# Recognition of a GIY-YIG domain protein by a nanobody

The target is a GIY-YIG domain-containing protein from the Bacteroidota/Chlorobiota group, and the sequence studied may be a single domain of it.

Target: MTKFFTYILFSAKHNKHYFGHTSNLQKRISDHNSGLSTFTKKYLPWELIYFEEFDSRAEAMKREKFFKSYLGYKWLKQNKII

The site centers on a strand running from target E47 to F54, where hydrophobic side chains lie among glutamates, with helices and loops alongside. The binder is a 117-residue nanobody that engages this surface through all three complementarity-determining regions (CDRs).

Starting nanobody: QLQLVESGGGLVQAGGSMRLSCAASGFIRNQLMGWHRQAPGKQRELVAKIQGDRIDYDDSVKGRFTISRDNTKNTVYLQMNSLKVEDTAVYYCAALGIVRNTLEEYWGQGTQVTVSS

Predicted starting complex, target first:
């Protein structure tokens, strides 16, 4: 069964967070830290600080959108994730 | 290194109840935690999992088993009611965590649950 992940990266050097989703978390993090994405290569290096697992891409995408919202930001701060 | 220790297993008659505990050596608030079981001659299977407020159960235990978490004690519980002989298995606590940008699985040693008819 294919699993999907919503994840948060943190660049301590640049004090930046990045939110995404993927079906292959390990590879996606490696790709980011190898400079394969135009935006994220500007803020290397990245640390994976949080993830959630889902049974569908749609669920992972919805959770990513939530994390990018104001209510999501508050939830992440309240739970000491960011 | 996260360590998991299960307790609470034993012998119980069919129809009975039992509560398993999984004590963790570290913080589990938002970590993906779960219970798996392995019956004799079968593959290990997921029973229940919890991450934050999200809980999922295997269909075979829905309505009978309840997973819960006490973040102040870093402990995950599995309340098992209306036990059946087919619930007989070794029950394992498991976690999926992050170590240096990788996902790592952590497993307890297991606790035996035997349901007699």
């Amino acid at each position: 069964m294919t699993k999907f992940f919503t994840y948060i990266l943190f660049s301590a050097k640049h004090n930046k967070h990045y939110f995404g989703h993927t079906s292959n978390l390990q590879k996606r993090i490696s790709d980011h830290n190898s400079g394969l994405s135009t935006f994220t290569k500007k803020y290397l290096p990245w640390e994976l600080i949080y993830f959630e697992e889902f049974d569908s891409r749609a669920e992972a995408m919805k959770r990513e959108k939530f994390f990018k919202s104001y209510l999501g930001y508050k939830w992440l701060k309240q739970n000491k994730i960011i | 290194q996260l360590q998991l220790v299960e307790s609470g297993g034993g012998l119980v008659q069919a129809g009975g109840s039992m509560r398993l505990s999984c004590a963790a050596s570290g913080f589990i608030r938002n970590q993906l935690m779960g219970w798996h079981r392995q019956a004799p001659g079968k593959q290990r299977e997921l029973v229940a999992k919890i991450q934050g407020d999200r809980i999922d159960y295997d269909d075979s235990v829905k309505g009978r088993f309840t997973i819960s978490r006490d973040n102040t004690k870093n402990t995950v519980y599995l309340q098992m009611n209306s036990l059946k002989v087919e619930d007989t298995a070794v029950y394992y606590c498991a976690a999926l965590g992050i170590v240096r940008n990788t996902l790592e699985e952590y497993w307890g040693q297991g606790t035996q649950v035997t349901v007699s008819s």

Numbering is sequential along each chain and follows no antibody scheme. Structures and binding effects alike are computed, so they are plausible estimates rather than measurements. Each step makes one replacement in the parent sequence, meaning the best nanobody so far, and is judged against it.

## 1. N101R

N101R, in CDR3, is computed to be unfavorable. The asparagine rests against target I29 and hydrogen-bonds to the backbone of target W46 and L48. Arginine gives up all of these and touches target E47 instead. A short amide probably meets the backbone at a distance that the longer side chain cannot match.

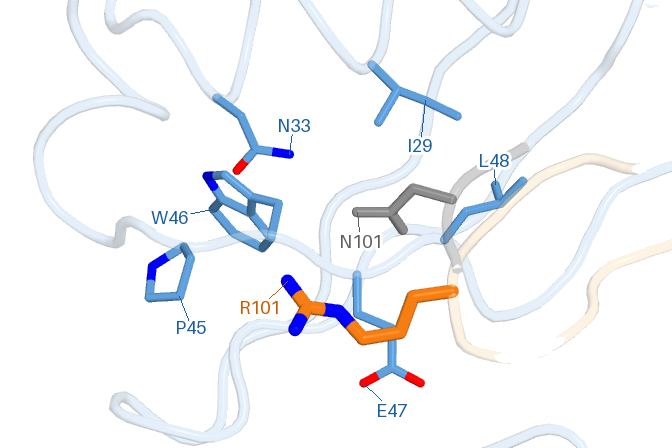
N101R is shown with the old side chain in gray, the new one in orange, and target residues including I29, W46, E47 and L48 in blue. Each close-up shows one of several predicted models, with close polar atoms joined by dashes; the text follows the consensus of the predictions, so the two can differ.

## 2. L96K

With L96K, also in CDR3, the modelled interaction gets much stronger. Lysine keeps leucine's contact with target F51 and adds a salt bridge to target E53, which loses its bridge to binder K49. Lysine seems suited to both neighbors, offering a hydrocarbon stem to the ring and a charged tip to the carboxylate. L96K enters the parent sequence.

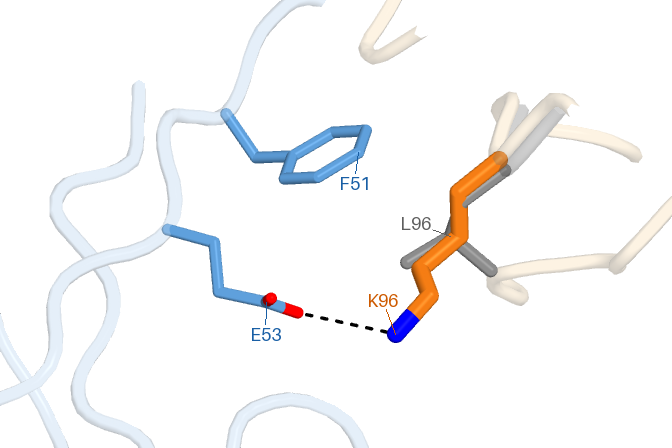
L96K is shown beside target F51 and E53.

## 3. L103F

The CDR3 variant L103F is expected to be a much weaker binder. Both residues lie against target F5, L25 and F51 and hydrogen-bond through their backbone to target Q26. Nearby, the backbone of binder N101 loses its own bond to target Q26. The ring may be an awkward fit, but such similar contacts do not explain the size of the loss.

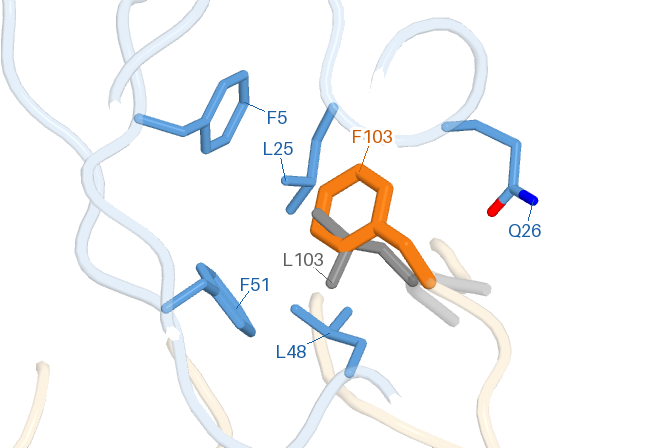
L103F is shown with target F5, L25, Q26 and F51.

## 4. L103H

L103H weakens the modelled interaction. Histidine still meets target F5, L25 and F51, but the backbones of binder residues 101 and 103 no longer bond to target Q26. Binder Q51 also loses its hydrogen bond to the backbone of target F51. A polar ring probably suits this hydrophobic patch less well than leucine does.

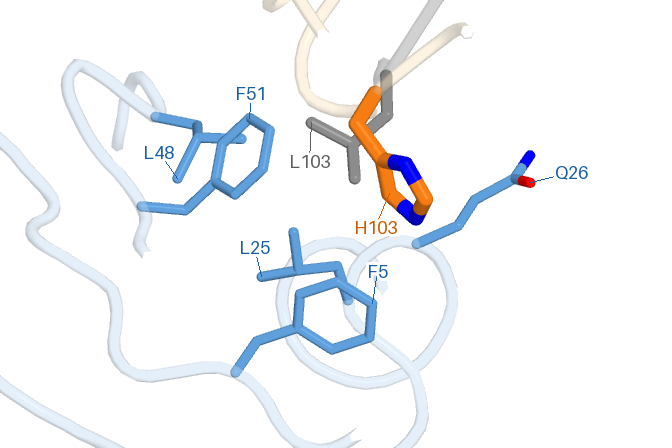
L103H appears among target F5, L25, Q26 and F51.

## 5. K96Y

K96Y is computed to be strongly unfavorable. The parent's lysine contacts target F51 and pairs with target E53, whereas the tyrosine variant cannot be placed reliably on the target, so its contacts are unknown. Lost charge and added bulk are both possible causes.

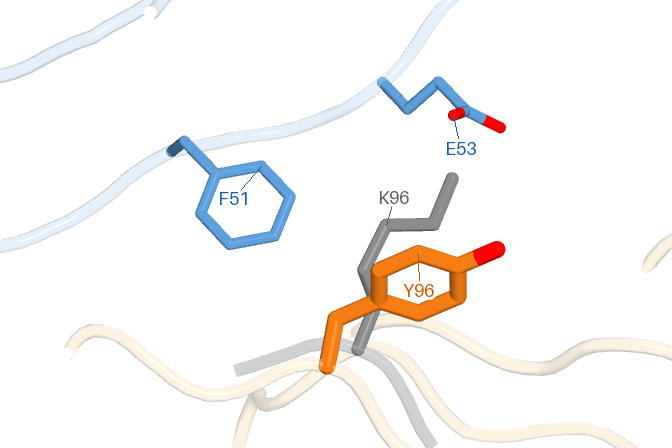
K96Y is drawn with target F51 and E53.

## 6. Q51R

The modelled interaction gets far weaker with Q51R, in CDR2. Glutamine hydrogen-bonds to the backbone of target F51 and E53 while touching target E52. Arginine keeps only the last contact, and binder R54 also loses its bond to the target E53 backbone. No salt bridge forms despite the nearby glutamates, so the new charge apparently offers little in return.

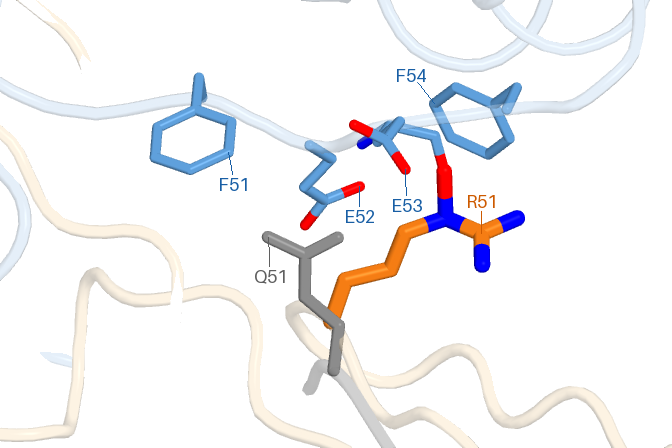
Q51R is shown alongside target F51, E52, E53 and F54.

## 7. I98W

I98W, in CDR3, is expected to give a weaker binder. Isoleucine lies along the target strand from L48 to F51. Of these residues tryptophan keeps only L48, and otherwise meets the target helix at L25, Q26 and I29. Binder N101 loses its contacts with target Q26, I29 and W46, suggesting that the large ring crowds it.

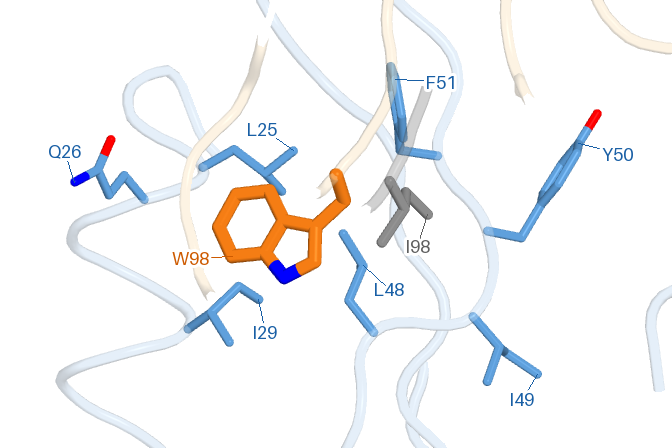
I98W is shown with target L25, Q26, I29 and L48 through F51.

## 8. L103S

L103S is computed to be unfavorable. Serine retains target F51 but no longer reaches target F5 or L25, and the same hydrogen bonds disappear as with histidine. Taken together, the three replacements suggest that this position prefers a medium-sized aliphatic group to either a ring or a small polar side chain.

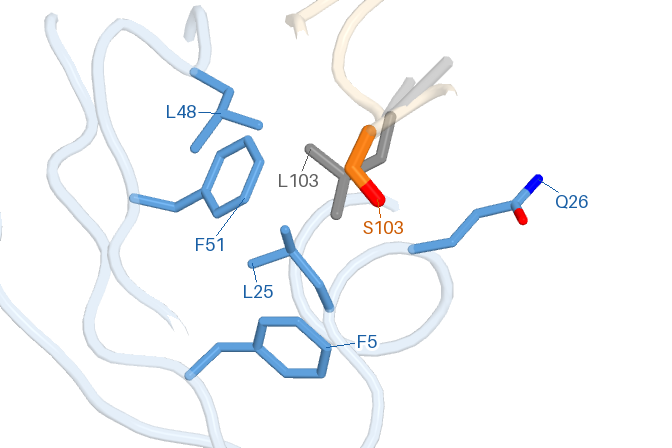
L103S is drawn near target F5, L25, Q26 and F51.

## 9. G52I

G52I, in CDR2, is computed to be favorable. Glycine makes no lasting contact, while isoleucine reaches target Y50, W75, N79 and I81. Binder Q51 and R54 lose their hydrogen bonds to the target E53 backbone, and R54 settles against target E52. The newly covered, largely hydrophobic surface presumably outweighs the lost bonds. The parent sequence now carries L96K+G52I.

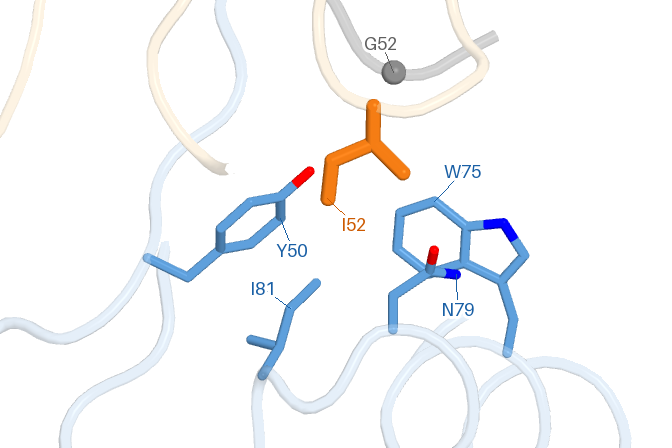
G52I is shown with target Y50, W75, N79 and I81.

## 10. K96L

Restoring leucine through K96L makes the modelled interaction weaker. Contact with target F51 survives, but the salt bridge to target E53 disappears, and no other contact changes. This supports the inference from step 2 that lysine's advantage lies in its charge.

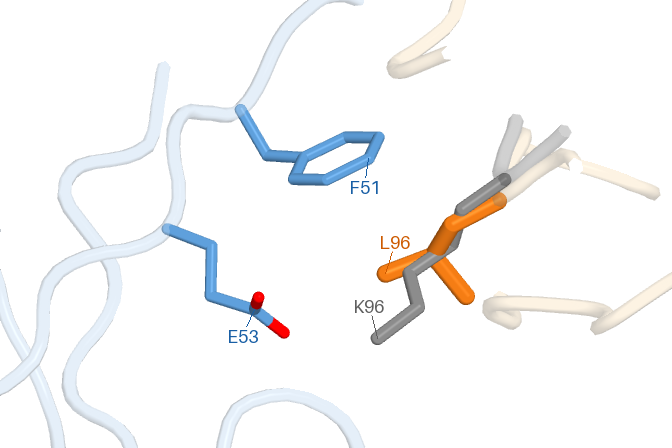
K96L appears next to target F51 and E53.

## 11. T102L

T102L, in CDR3, is computed to be roughly neutral. Threonine and leucine both rest against target Q26, so this contact seems to depend little on threonine's hydroxyl. The parent sequence keeps threonine.

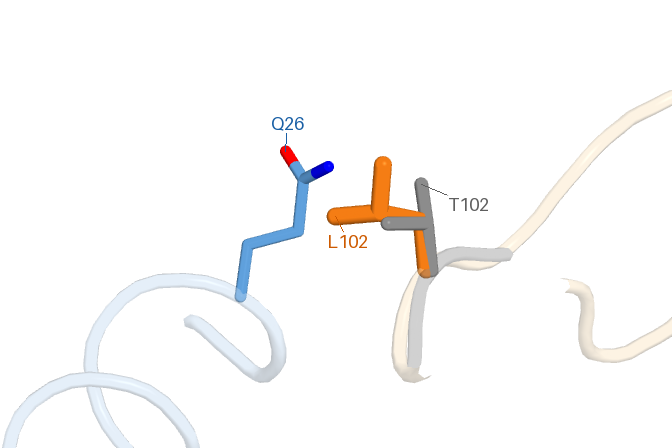
T102L is shown beside target Q26.

## 12. R54K

A weaker binder is expected from R54K, in CDR2. Arginine lies against target E52 and F54 and forms a salt bridge with the former, although it sits near the like-charged target R63. Lysine touches only target F54. Positive charge alone appears insufficient, and arginine's reach and flat guanidinium group may be what engage both residues.

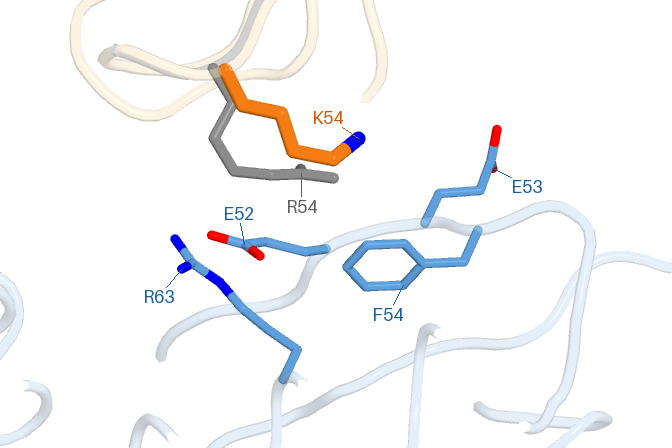
R54K is drawn with target E52, F54 and R63.

## 13. L32W

With L32W, in CDR1, the modelled interaction gets weaker. Leucine touches target E53, whereas tryptophan touches target F51. That exchange does not clearly explain the loss, though a bulky ring may fit poorly where binder K96, I98 and L103 already converge.

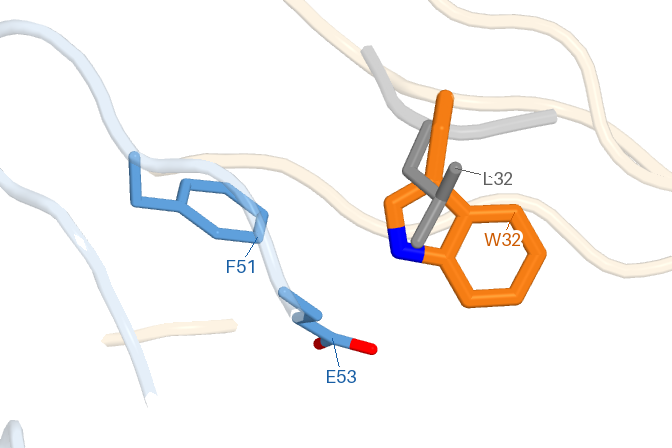
L32W is shown near target F51 and E53.

## 14. R54N

R54N is computed to be unfavorable. Asparagine hydrogen-bonds to target E52 but gives up the salt bridge and the contact with target F54. As with lysine, ending the close approach of a positive charge to target R63 apparently does not repay what is lost.

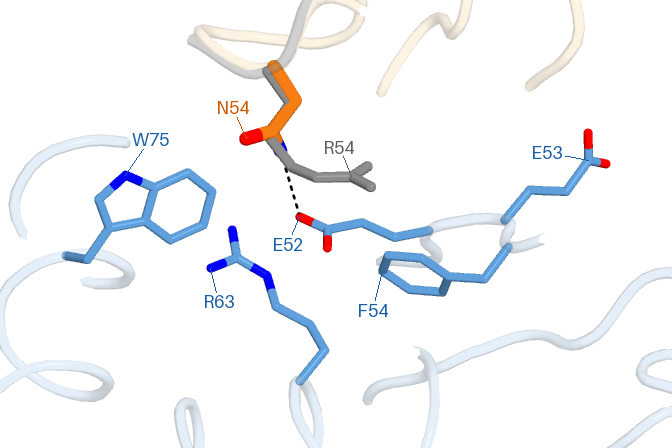
R54N appears with target E52, F54, R63 and W75.

## 15. I98L

The I98L variant is expected to be a weaker binder. Leucine touches the same target residues as isoleucine, L48 through F51, while binder L103 loses target L25 and gains a hydrogen bond from its backbone to target Q26. These changes give no clear cause. Together with the tryptophan result, they suggest that isoleucine's particular shape fits the strand.

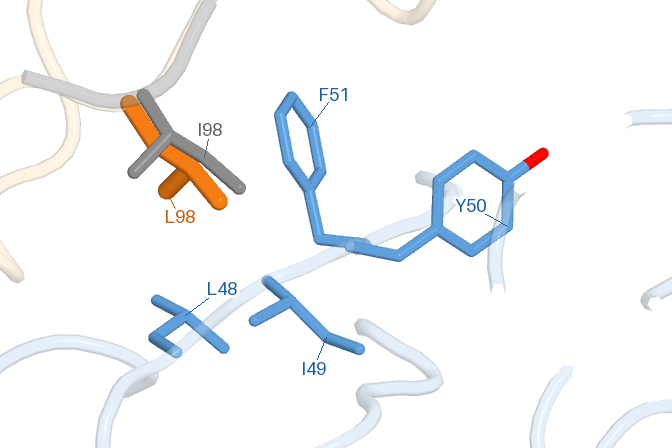
I98L is shown along target L48, I49, Y50 and F51.

## 16. N30Y

N30Y, in CDR1, makes the modelled interaction stronger. Asparagine only grazes target Y50, N79 and I81. Tyrosine lies against target K80 and I81 and hydrogen-bonds to the backbone of target N79 and K80, although binder I52 loses contact with target I81. The ring probably supplies both packing surface and the reach to bond with this C-terminal segment. N30Y is kept.

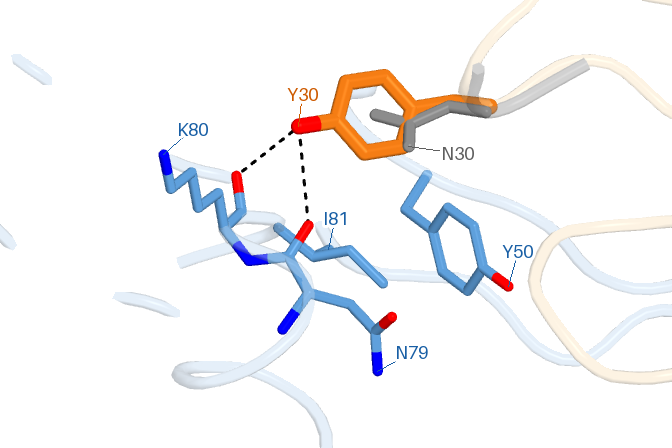
N30Y is shown with target Y50, N79, K80 and I81.

## The resulting design

The best design of the series carries N30Y+G52I+L96K and is expected to be a much stronger binder than the starting nanobody. Its interface is predicted with confidence.

Final nanobody: QLQLVESGGGLVQAGGSMRLSCAASGFIRYQLMGWHRQAPGKQRELVAKIQIDRIDYDDSVKGRFTISRDNTKNTVYLQMNSLKVEDTAVYYCAAKGIVRNTLEEYWGQGTQVTVSS

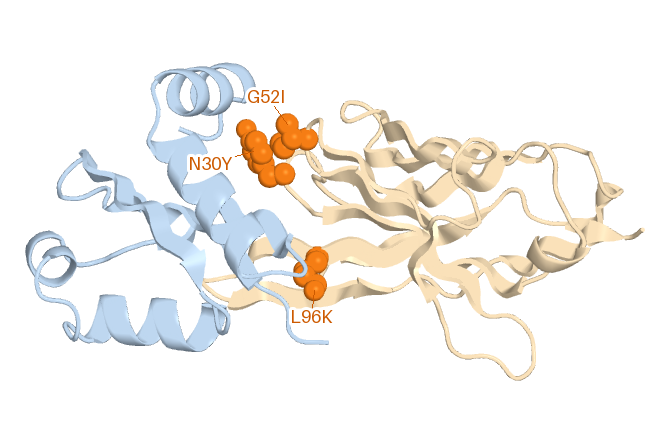
The whole final complex is shown with the target in pale blue, the binder in pale orange, and the N30Y, G52I and L96K side chains as orange spheres.

## What the target wants from a binder

The predictions favor aliphatic packing around target F51, supplied by isoleucine at binder position 98 and leucine at 103. They also favor two specific charge pairs, binder K96 with target E53 and binder R54 with target E52. The amides of binder Q51 and N101 bond to the target backbone. Toward the target's C-terminus, a hydrophobic isoleucine at binder position 52 and a hydrogen-bonding tyrosine at 30 extend the interface. Binder position 102 accepts either threonine or leucine.

In the binder, the predictions disfavor the aromatic side chains tried at 32, 96, 98 and 103, serine at 103, arginine in place of either amide, and loss of charge at 54 or 96. Even conservative replacements, lysine at 54 and leucine at 98, carry a computed cost, which suggests that side-chain shape matters here along with chemical class.